# Mutating a nanobody against ribosomal protein eS17

The target is small ribosomal subunit protein eS17 from a Candidatus Bathyarchaeota archaeon.

Target sequence: MGKIYDSRIKGIARMLLLKYGDRFKDDYYANKEALKKIAKFRSKKLLNRVAGYITSVKSSAGKNQQEEVVEVGEG

Starting nanobody, numbered sequentially along the chain: QVQLQESGGGLVQAGGSLRLSCTYSGQTSSLTVFGWFRQAPGKERETVATILGDGANLQYADAVKGRFTISRDNAKDTVYLEMNSLKPEDTAVYYCASRELSSDTNKYTNWGQGTQVTVSS

Structure prediction before any mutation:
Amino acid sequence: MGKIYDSRIKGIARMLLLKYGDRFKDDYYANKEALKKIAKFRSKKLLNRVAGYITSVKSSAGKNQQEEVVEVGEG
Amino acid sequence: QVQLQESGGGLVQAGGSLRLSCTYSGQTSSLTVFGWFRQAPGKERETVATILGDGANLQYADAVKGRFTISRDNAKDTVYLEMNSLKPEDTAVYYCASRELSSDTNKYTNWGQGTQVTVSS
Repeated sequence: MGKIYDSRIKGIARMLLLKYGDRFKDDYYANKEALKKIAKFRSKKLLNRVAGYITSVKSSAGKNQQEEVVEVGEG
Repeated sequence: QVQLQESGGGLVQAGGSLRLSCTYSGQTSSLTVFGWFRQAPGKERETVATILGDGANLQYADAVKGRFTISRDNAKDTVYLEMNSLKPEDTAVYYCASRELSSDTNKYTNWGQGTQVTVSS
């Protein structure tokens, strides 16, 4: 399955990155643990999706200039 | 590397308006954060407003909410700060800066030279 994130997931994740970006890194499971400490999520599924997007943002850091941008519907 | 240049500062009477421009160049993306900051003499630099590179996630300092508007024109590679209902306490050097959401820190790493805004009573 491709990296498809709806606008709600991206919105939540980007807000958290803006505010707490230094708490996250290129490590999905570390980011899940960080999210549990920072925010209360309505479901495990929502937390997992937000963690996935945050990790994808951190994976793009510094090594190439290409960013991962996934929009609902199409890219 | 992102390079930033501010313009639009000047002298204005209290109650007046100014629009600052920040033209940027270099490698930016929808995940680049742009911010306006200000520093008055003898004070620490403070955040005024921020905007994510896709035009979303606007944030404002409490002191400027309802009076200032941050916006972006992707066609002109420019971020704006529209300042209305200006007060003498808004007097400061205003800076444009950027950072990446992918960075391991929240520090802004690219800064403009600053533009003076002076609001007379």

All structures and binding effects here are computed rather than measured, and they may be mistaken.

## D to M at position 54

Taken on its own, D to M at position 54 appears to disfavor binding in the prediction. In the starting design, our initial reference, CDR2 residue D54 forms a salt bridge with R14 on a target helix. Methionine has no charge to offer that arginine, which may explain why the variant cannot be placed reliably on the target. The reference keeps D54.

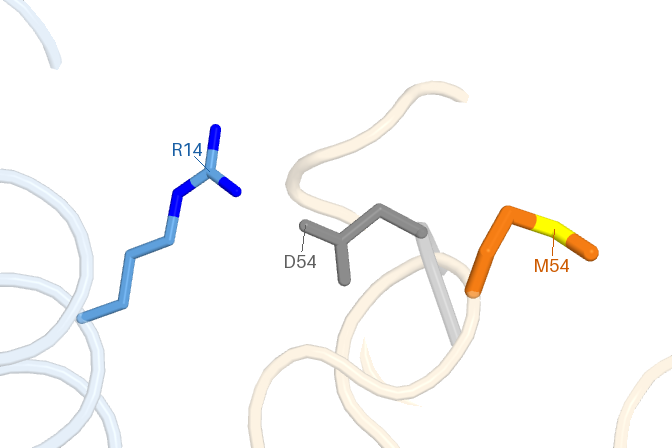
D to M at position 54, overlaid on the reference pose near target R14, with the old side chain in gray, the new one in orange and target residues in blue. The close-ups each come from a single predicted structure, whose polar contacts are dashed; some don't hold up in repeat predictions, and the text doesn't count them.

## S to G at position 102

The S to G substitution at position 102 enhances predicted affinity. In CDR3, S102 rests against target V57 and A61, whereas G102 makes a backbone hydrogen bond to target K58.

Other binder contacts rearrange too. Q59 now meets target L18 and K19, and L101 reaches target V57. Meanwhile, L31 leaves that valine, and R99 and S103 lose their hydrogen bonds to target L18 and K58, respectively. The benefit may come from this resettling as a whole. The variant becomes the reference.

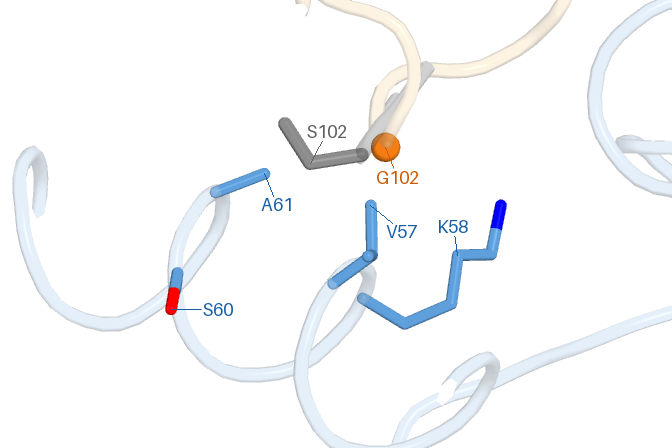
S to G at position 102, with target V57, K58, S60 and A61.

## S to V at position 30 and D to N at position 54

The predicted effect of these two mutations on binding is strongly negative. In the reference, CDR1 residue S30 only grazes target R14, while D54 pairs with its charge. The variant has no dependable binding mode. Asparagine resembles aspartate in shape but is neutral, so the missing charge is a plausible cause, though the valine could also contribute. Neither mutation is kept.

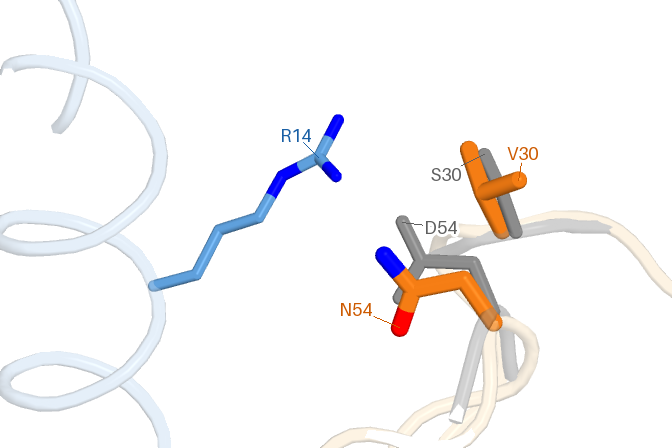
S to V at position 30 and D to N at position 54, overlaid on the reference pose near target R14.

## D to Q at position 54 and G to F at position 102

Following these mutations, the complex is predicted to be much less stable, and its geometry becomes uncertain. Glutamine cannot replace the binder's salt bridge to target R14. Phenylalanine adds a rigid ring where the binder's backbone bonds to target K58. Either could be harmful, and this variant cannot separate them. The reference is unchanged.

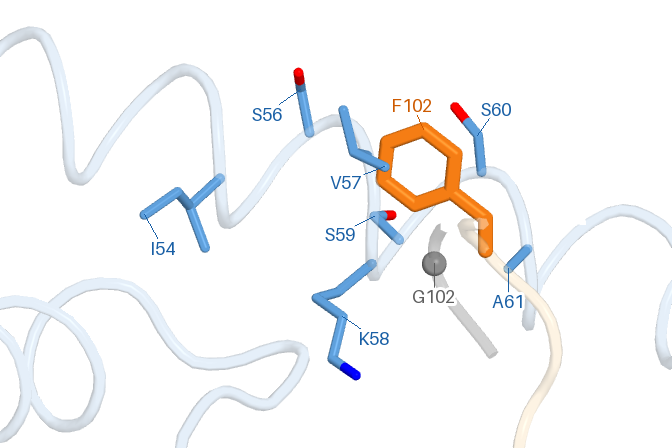
G to F at position 102, overlaid on the reference pose among target I54, V57, K58 and A61.

## G to R at position 102 and N to L at position 106

The complex formed with both CDR3 mutations is predicted to be tighter than with the reference. R102 preserves the backbone hydrogen bond to target K58 and adds packing against target V57, a role that suits arginine's long hydrocarbon stem. L106 lies against target D22, which N106 only brushes.

The binder also shifts. Its L31 returns to target V57, while N57 regains contact with target L18 and R99 again bonds to that leucine's backbone. Binder Q59 leaves target L18 and K19, and L101 leaves target V57. Added packing may explain the gain, but neither mutation can be credited alone. Both enter the reference.

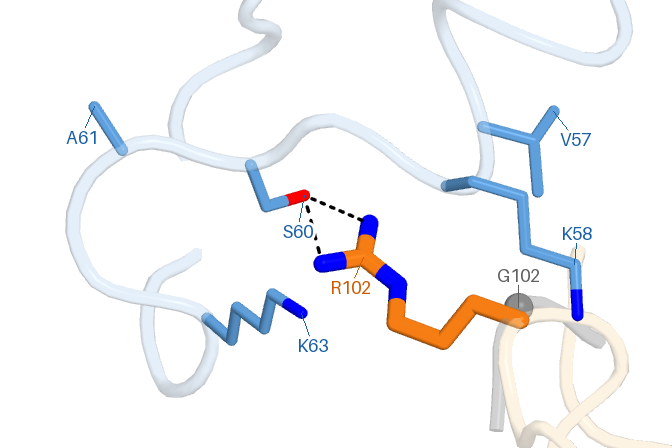
G to R at position 102, with target V57, K58, S60, A61 and K63.

## D to Y at position 54

If tyrosine is introduced at position 54, the predicted verdict is severe impairment. An aromatic ring can in principle stack against arginine, but here no trustworthy complex emerges. Tyrosine apparently cannot make up for the lost salt bridge to target R14, so D54 stays.

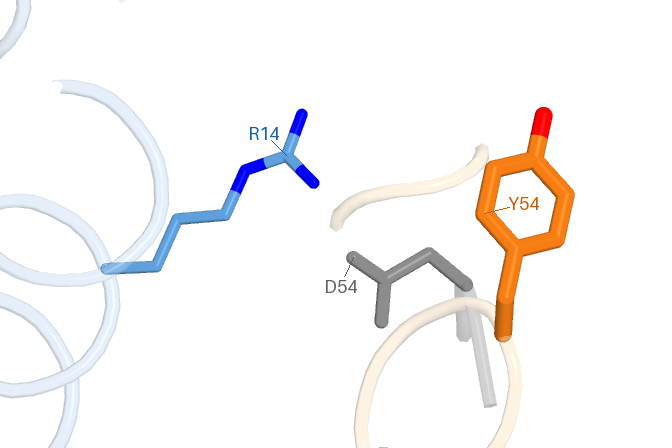
D to Y at position 54, overlaid on the reference pose near target R14.

## L to F at position 101

By itself, L to F at position 101 appears to disfavor binding strongly in the model. CDR3 residue L101 nestles against target R14, L17 and L18, a helical patch where nonpolar carbon surfaces can meet. Phenylalanine is also hydrophobic, yet the variant finds no convincing placement. Its larger, flat ring may fit the patch poorly. L101 is retained.

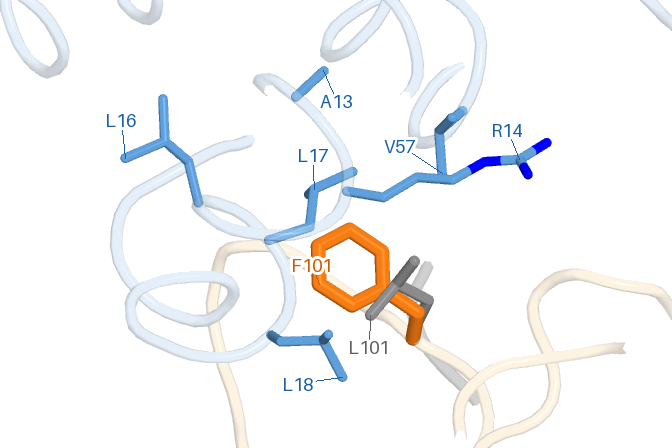
L to F at position 101, overlaid on the reference pose among target R14, L17, L18 and V57.

## R to T at position 99

The R to T substitution at position 99 sharply reduces predicted affinity. R99, in CDR3, hydrogen-bonds to the backbone of target L18, and with threonine the binding mode is unresolved. The shorter side chain probably cannot span that distance. However, the earlier G102 design improves while losing this bond, so arginine may also help in other ways. R99 remains.

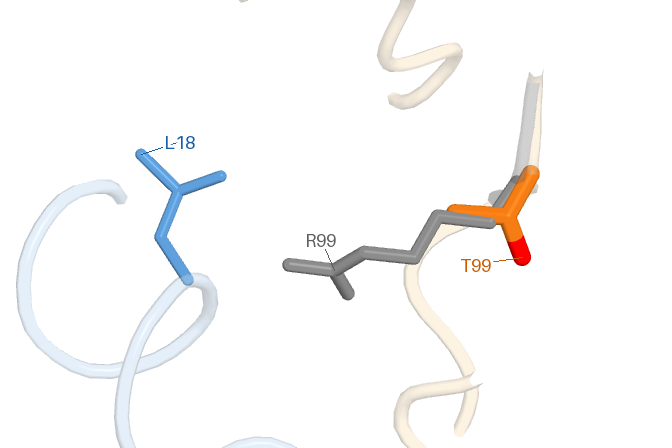
R to T at position 99, overlaid on the reference pose near target L18.

## L to I at position 101

The computed effect of L to I at position 101 is strongly negative. I101 touches the same target residues as leucine: R14, L17 and L18. Nearby, binder Q59 replaces N57 against target L18. These contacts do not explain so large a loss. Isoleucine branches closer to the backbone, and together with the phenylalanine result, this suggests that shape matters here as well as hydrophobicity. The reference keeps leucine.

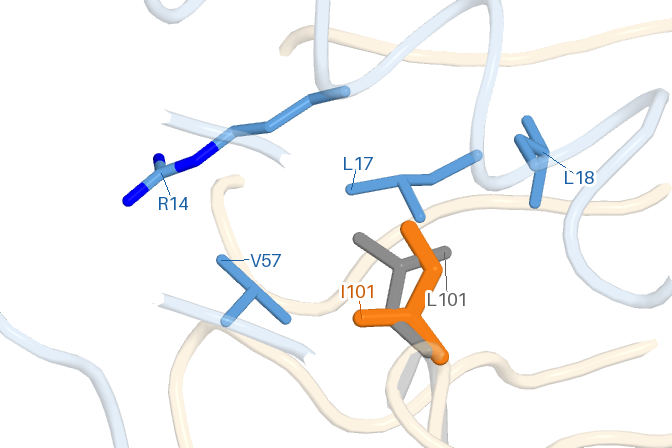
L to I at position 101, with target R14, L17, L18 and V57.

## D to T at position 54

Following D to T at position 54, the modelled complex is far less stable, with no reliable arrangement of the partners. Threonine can form hydrogen bonds, but it cannot balance the charge of target R14 as aspartate does. Polarity alone seems insufficient, and the mutation is dropped.

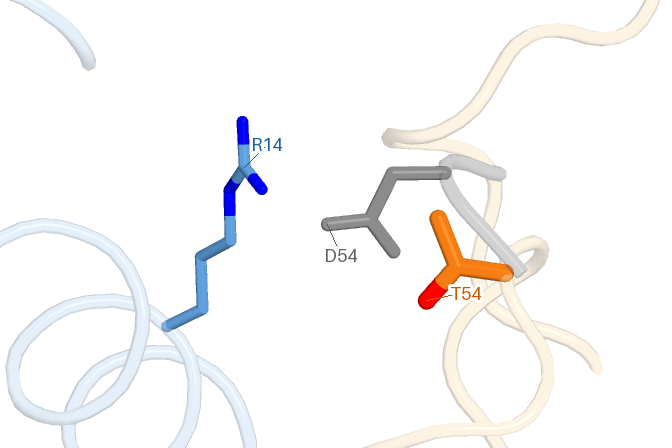
D to T at position 54, overlaid on the reference pose near target R14.

## N to W at position 57 and L to N at position 106

The complex bearing these mutations is predicted to be much looser than with the reference. CDR2 residue N57 normally sits against target L18, and L106 against target D22, but the variant's position on the target is uncertain. Tryptophan may crowd the helix, while restoring asparagine at 106 may sacrifice packing. Earlier designs dock with N106, which casts suspicion on the tryptophan without isolating it. Neither mutation is carried forward.

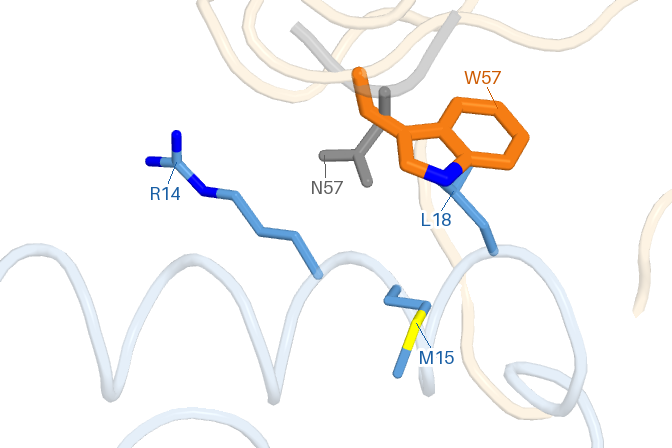
N to W at position 57, overlaid on the reference pose near target R14, M15 and L18.

## S to W at position 103

If tryptophan replaces serine at position 103, the prediction is major impairment. In the reference, this CDR3 residue bonds to target K58 through its backbone. Tryptophan has the same backbone atoms, yet the variant does not settle into a credible complex. Its bulk may keep the loop from approaching closely enough. S103 stays.

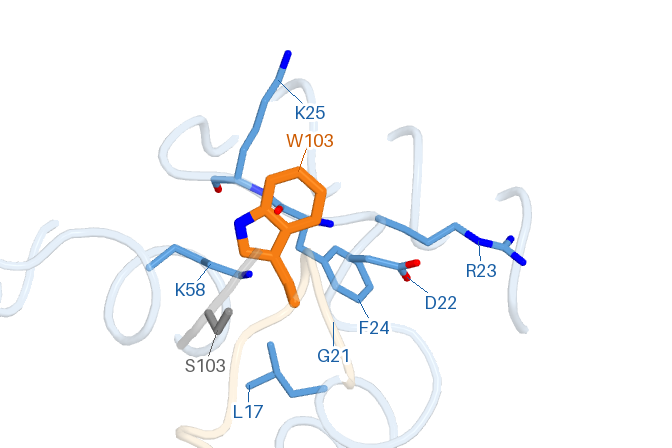
S to W at position 103, overlaid on the reference pose near target L17, G21, D22, F24 and K58.

## L to R at position 52

On its own, L to R at position 52 is predicted to disfavor binding strongly. CDR2 residue L52 lies against target R14, the partner of binder D54. The mutation puts a positive charge beside that arginine, and no well-defined binding mode results. Repulsion and lost nonpolar packing are both plausible causes. L52 is kept.

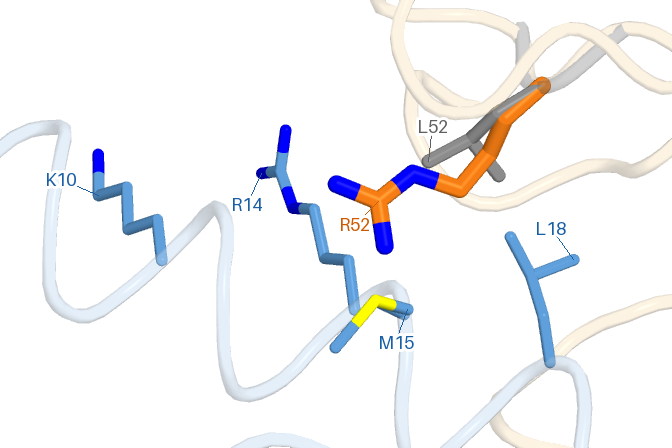
L to R at position 52, overlaid on the reference pose near target K10, R14, M15 and L18.

## E to S at position 100

The E to S substitution at position 100 raises predicted affinity. Neither side chain at this CDR3 position makes a lasting contact with the target. Nearby, binder R102 exchanges its hydrogen bond to target K58 for one to the backbone of target V57. The contacts offer no direct explanation, though the smaller, neutral residue may let the loop settle differently. This variant becomes the reference.

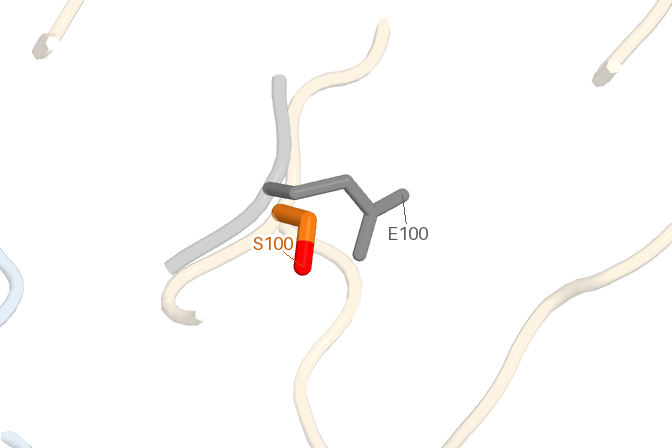
E to S at position 100, with no target residue close enough to be drawn.

## S to D at position 103

The predicted effect of S to D at position 103 is about neutral. D103 keeps the backbone hydrogen bond to target K58, and its negative charge gains no salt bridge. Set beside the tryptophan result, this suggests that a small side chain suffices while the backbone makes the contact. The reference retains serine.

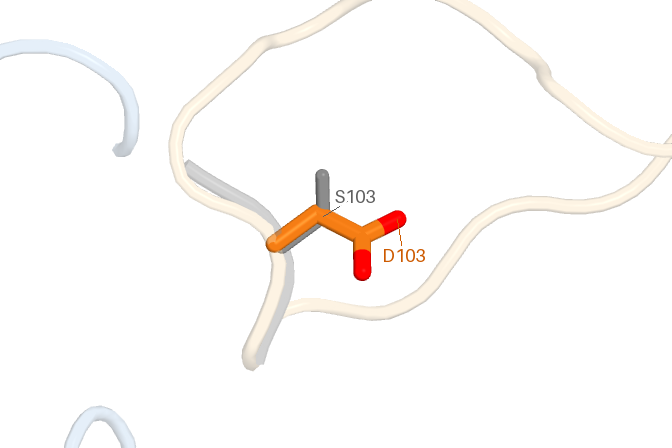
S to D at position 103, with no target residue near enough to appear.

## S to G at position 29 and L to Y at position 106

Following these mutations, the complex is predicted to be much less stable. CDR1 residue S29 touches E67 in a target loop, and glycine loses that contact. L106 rests on target G21 and D22. Y106 still packs against D22 and hydrogen-bonds to it, as well as to the target backbone at K19, G21 and D22.

Extra hydrogen bonds thus do not guarantee a better prediction. Glycine may loosen CDR1, or burying tyrosine's hydroxyl may cost more than its bonds return, but the effects cannot be separated. Both mutations are discarded.

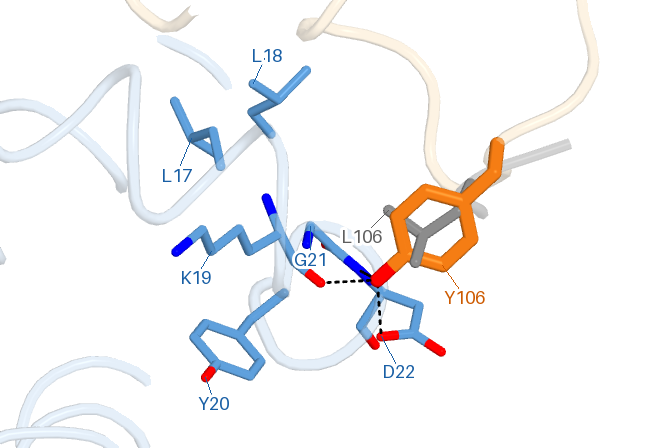
L to Y at position 106, with target residues L17 through D22.

## D to S at position 54

With serine at position 54, the complex is expected to be far looser than with the reference. The salt bridge to target R14 is no longer possible, and the binder has no secure placement. Serine is small, so lost charge is a likelier explanation than crowding. D54 remains.

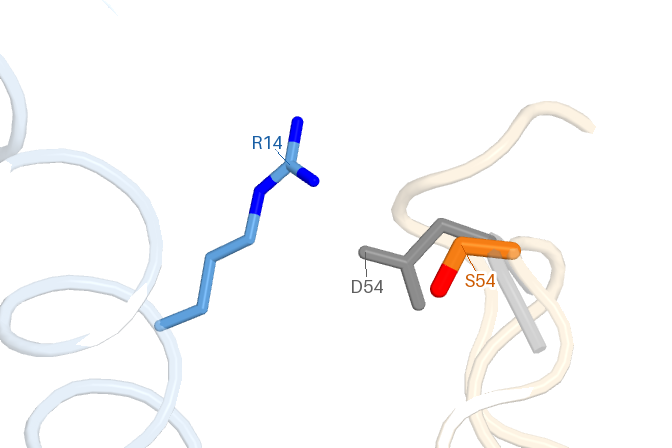
D to S at position 54, overlaid on the reference pose near target R14.

## The resulting design

The best design carries E to S at position 100, S to R at position 102 and N to L at position 106, all in CDR3. It is predicted to bind far better than the starting nanobody, and its interface is modelled with confidence.

Final sequence: QVQLQESGGGLVQAGGSLRLSCTYSGQTSSLTVFGWFRQAPGKERETVATILGDGANLQYADAVKGRFTISRDNAKDTVYLEMNSLKPEDTAVYYCASRSLRSDTLKYTNWGQGTQVTVSS

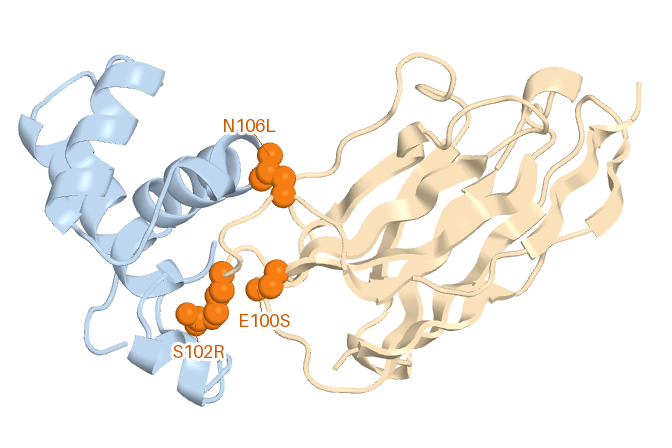
The whole final complex, with the target in pale blue, the binder in pale orange and the side chains that differ from the start as orange spheres.

## What this target wants from a binder

The predictions favor a close fit around target R14, L17 and L18. Binder D54 supplies a negative charge for R14, and every variant with a neutral replacement fares worse. L101 covers the patch, where leucine is preferred to both isoleucine and phenylalanine. Binder L31 and L52 also meet target R14, while V33 and N57 lie against target L18 and the long R99 reaches its backbone.

On the helix bearing target V57 and K58, the predictions favor backbone hydrogen bonding, with binder R102 against V57 and a small residue at 103. Arginine at 102 and leucine at 106, which covers target G21 and D22, are supported as a pair. Serine is preferred to glutamate at 100, apparently indirectly. Binder D104 forms salt bridges with target K58 and K63, and Q27 and S29 touch target Q66 and E67, though none of these is tested alone.

The predictions argue against removing the charge at binder position 54, placing a positive charge at 52, shortening R99 to threonine, reshaping L101 or putting a bulky ring at 103.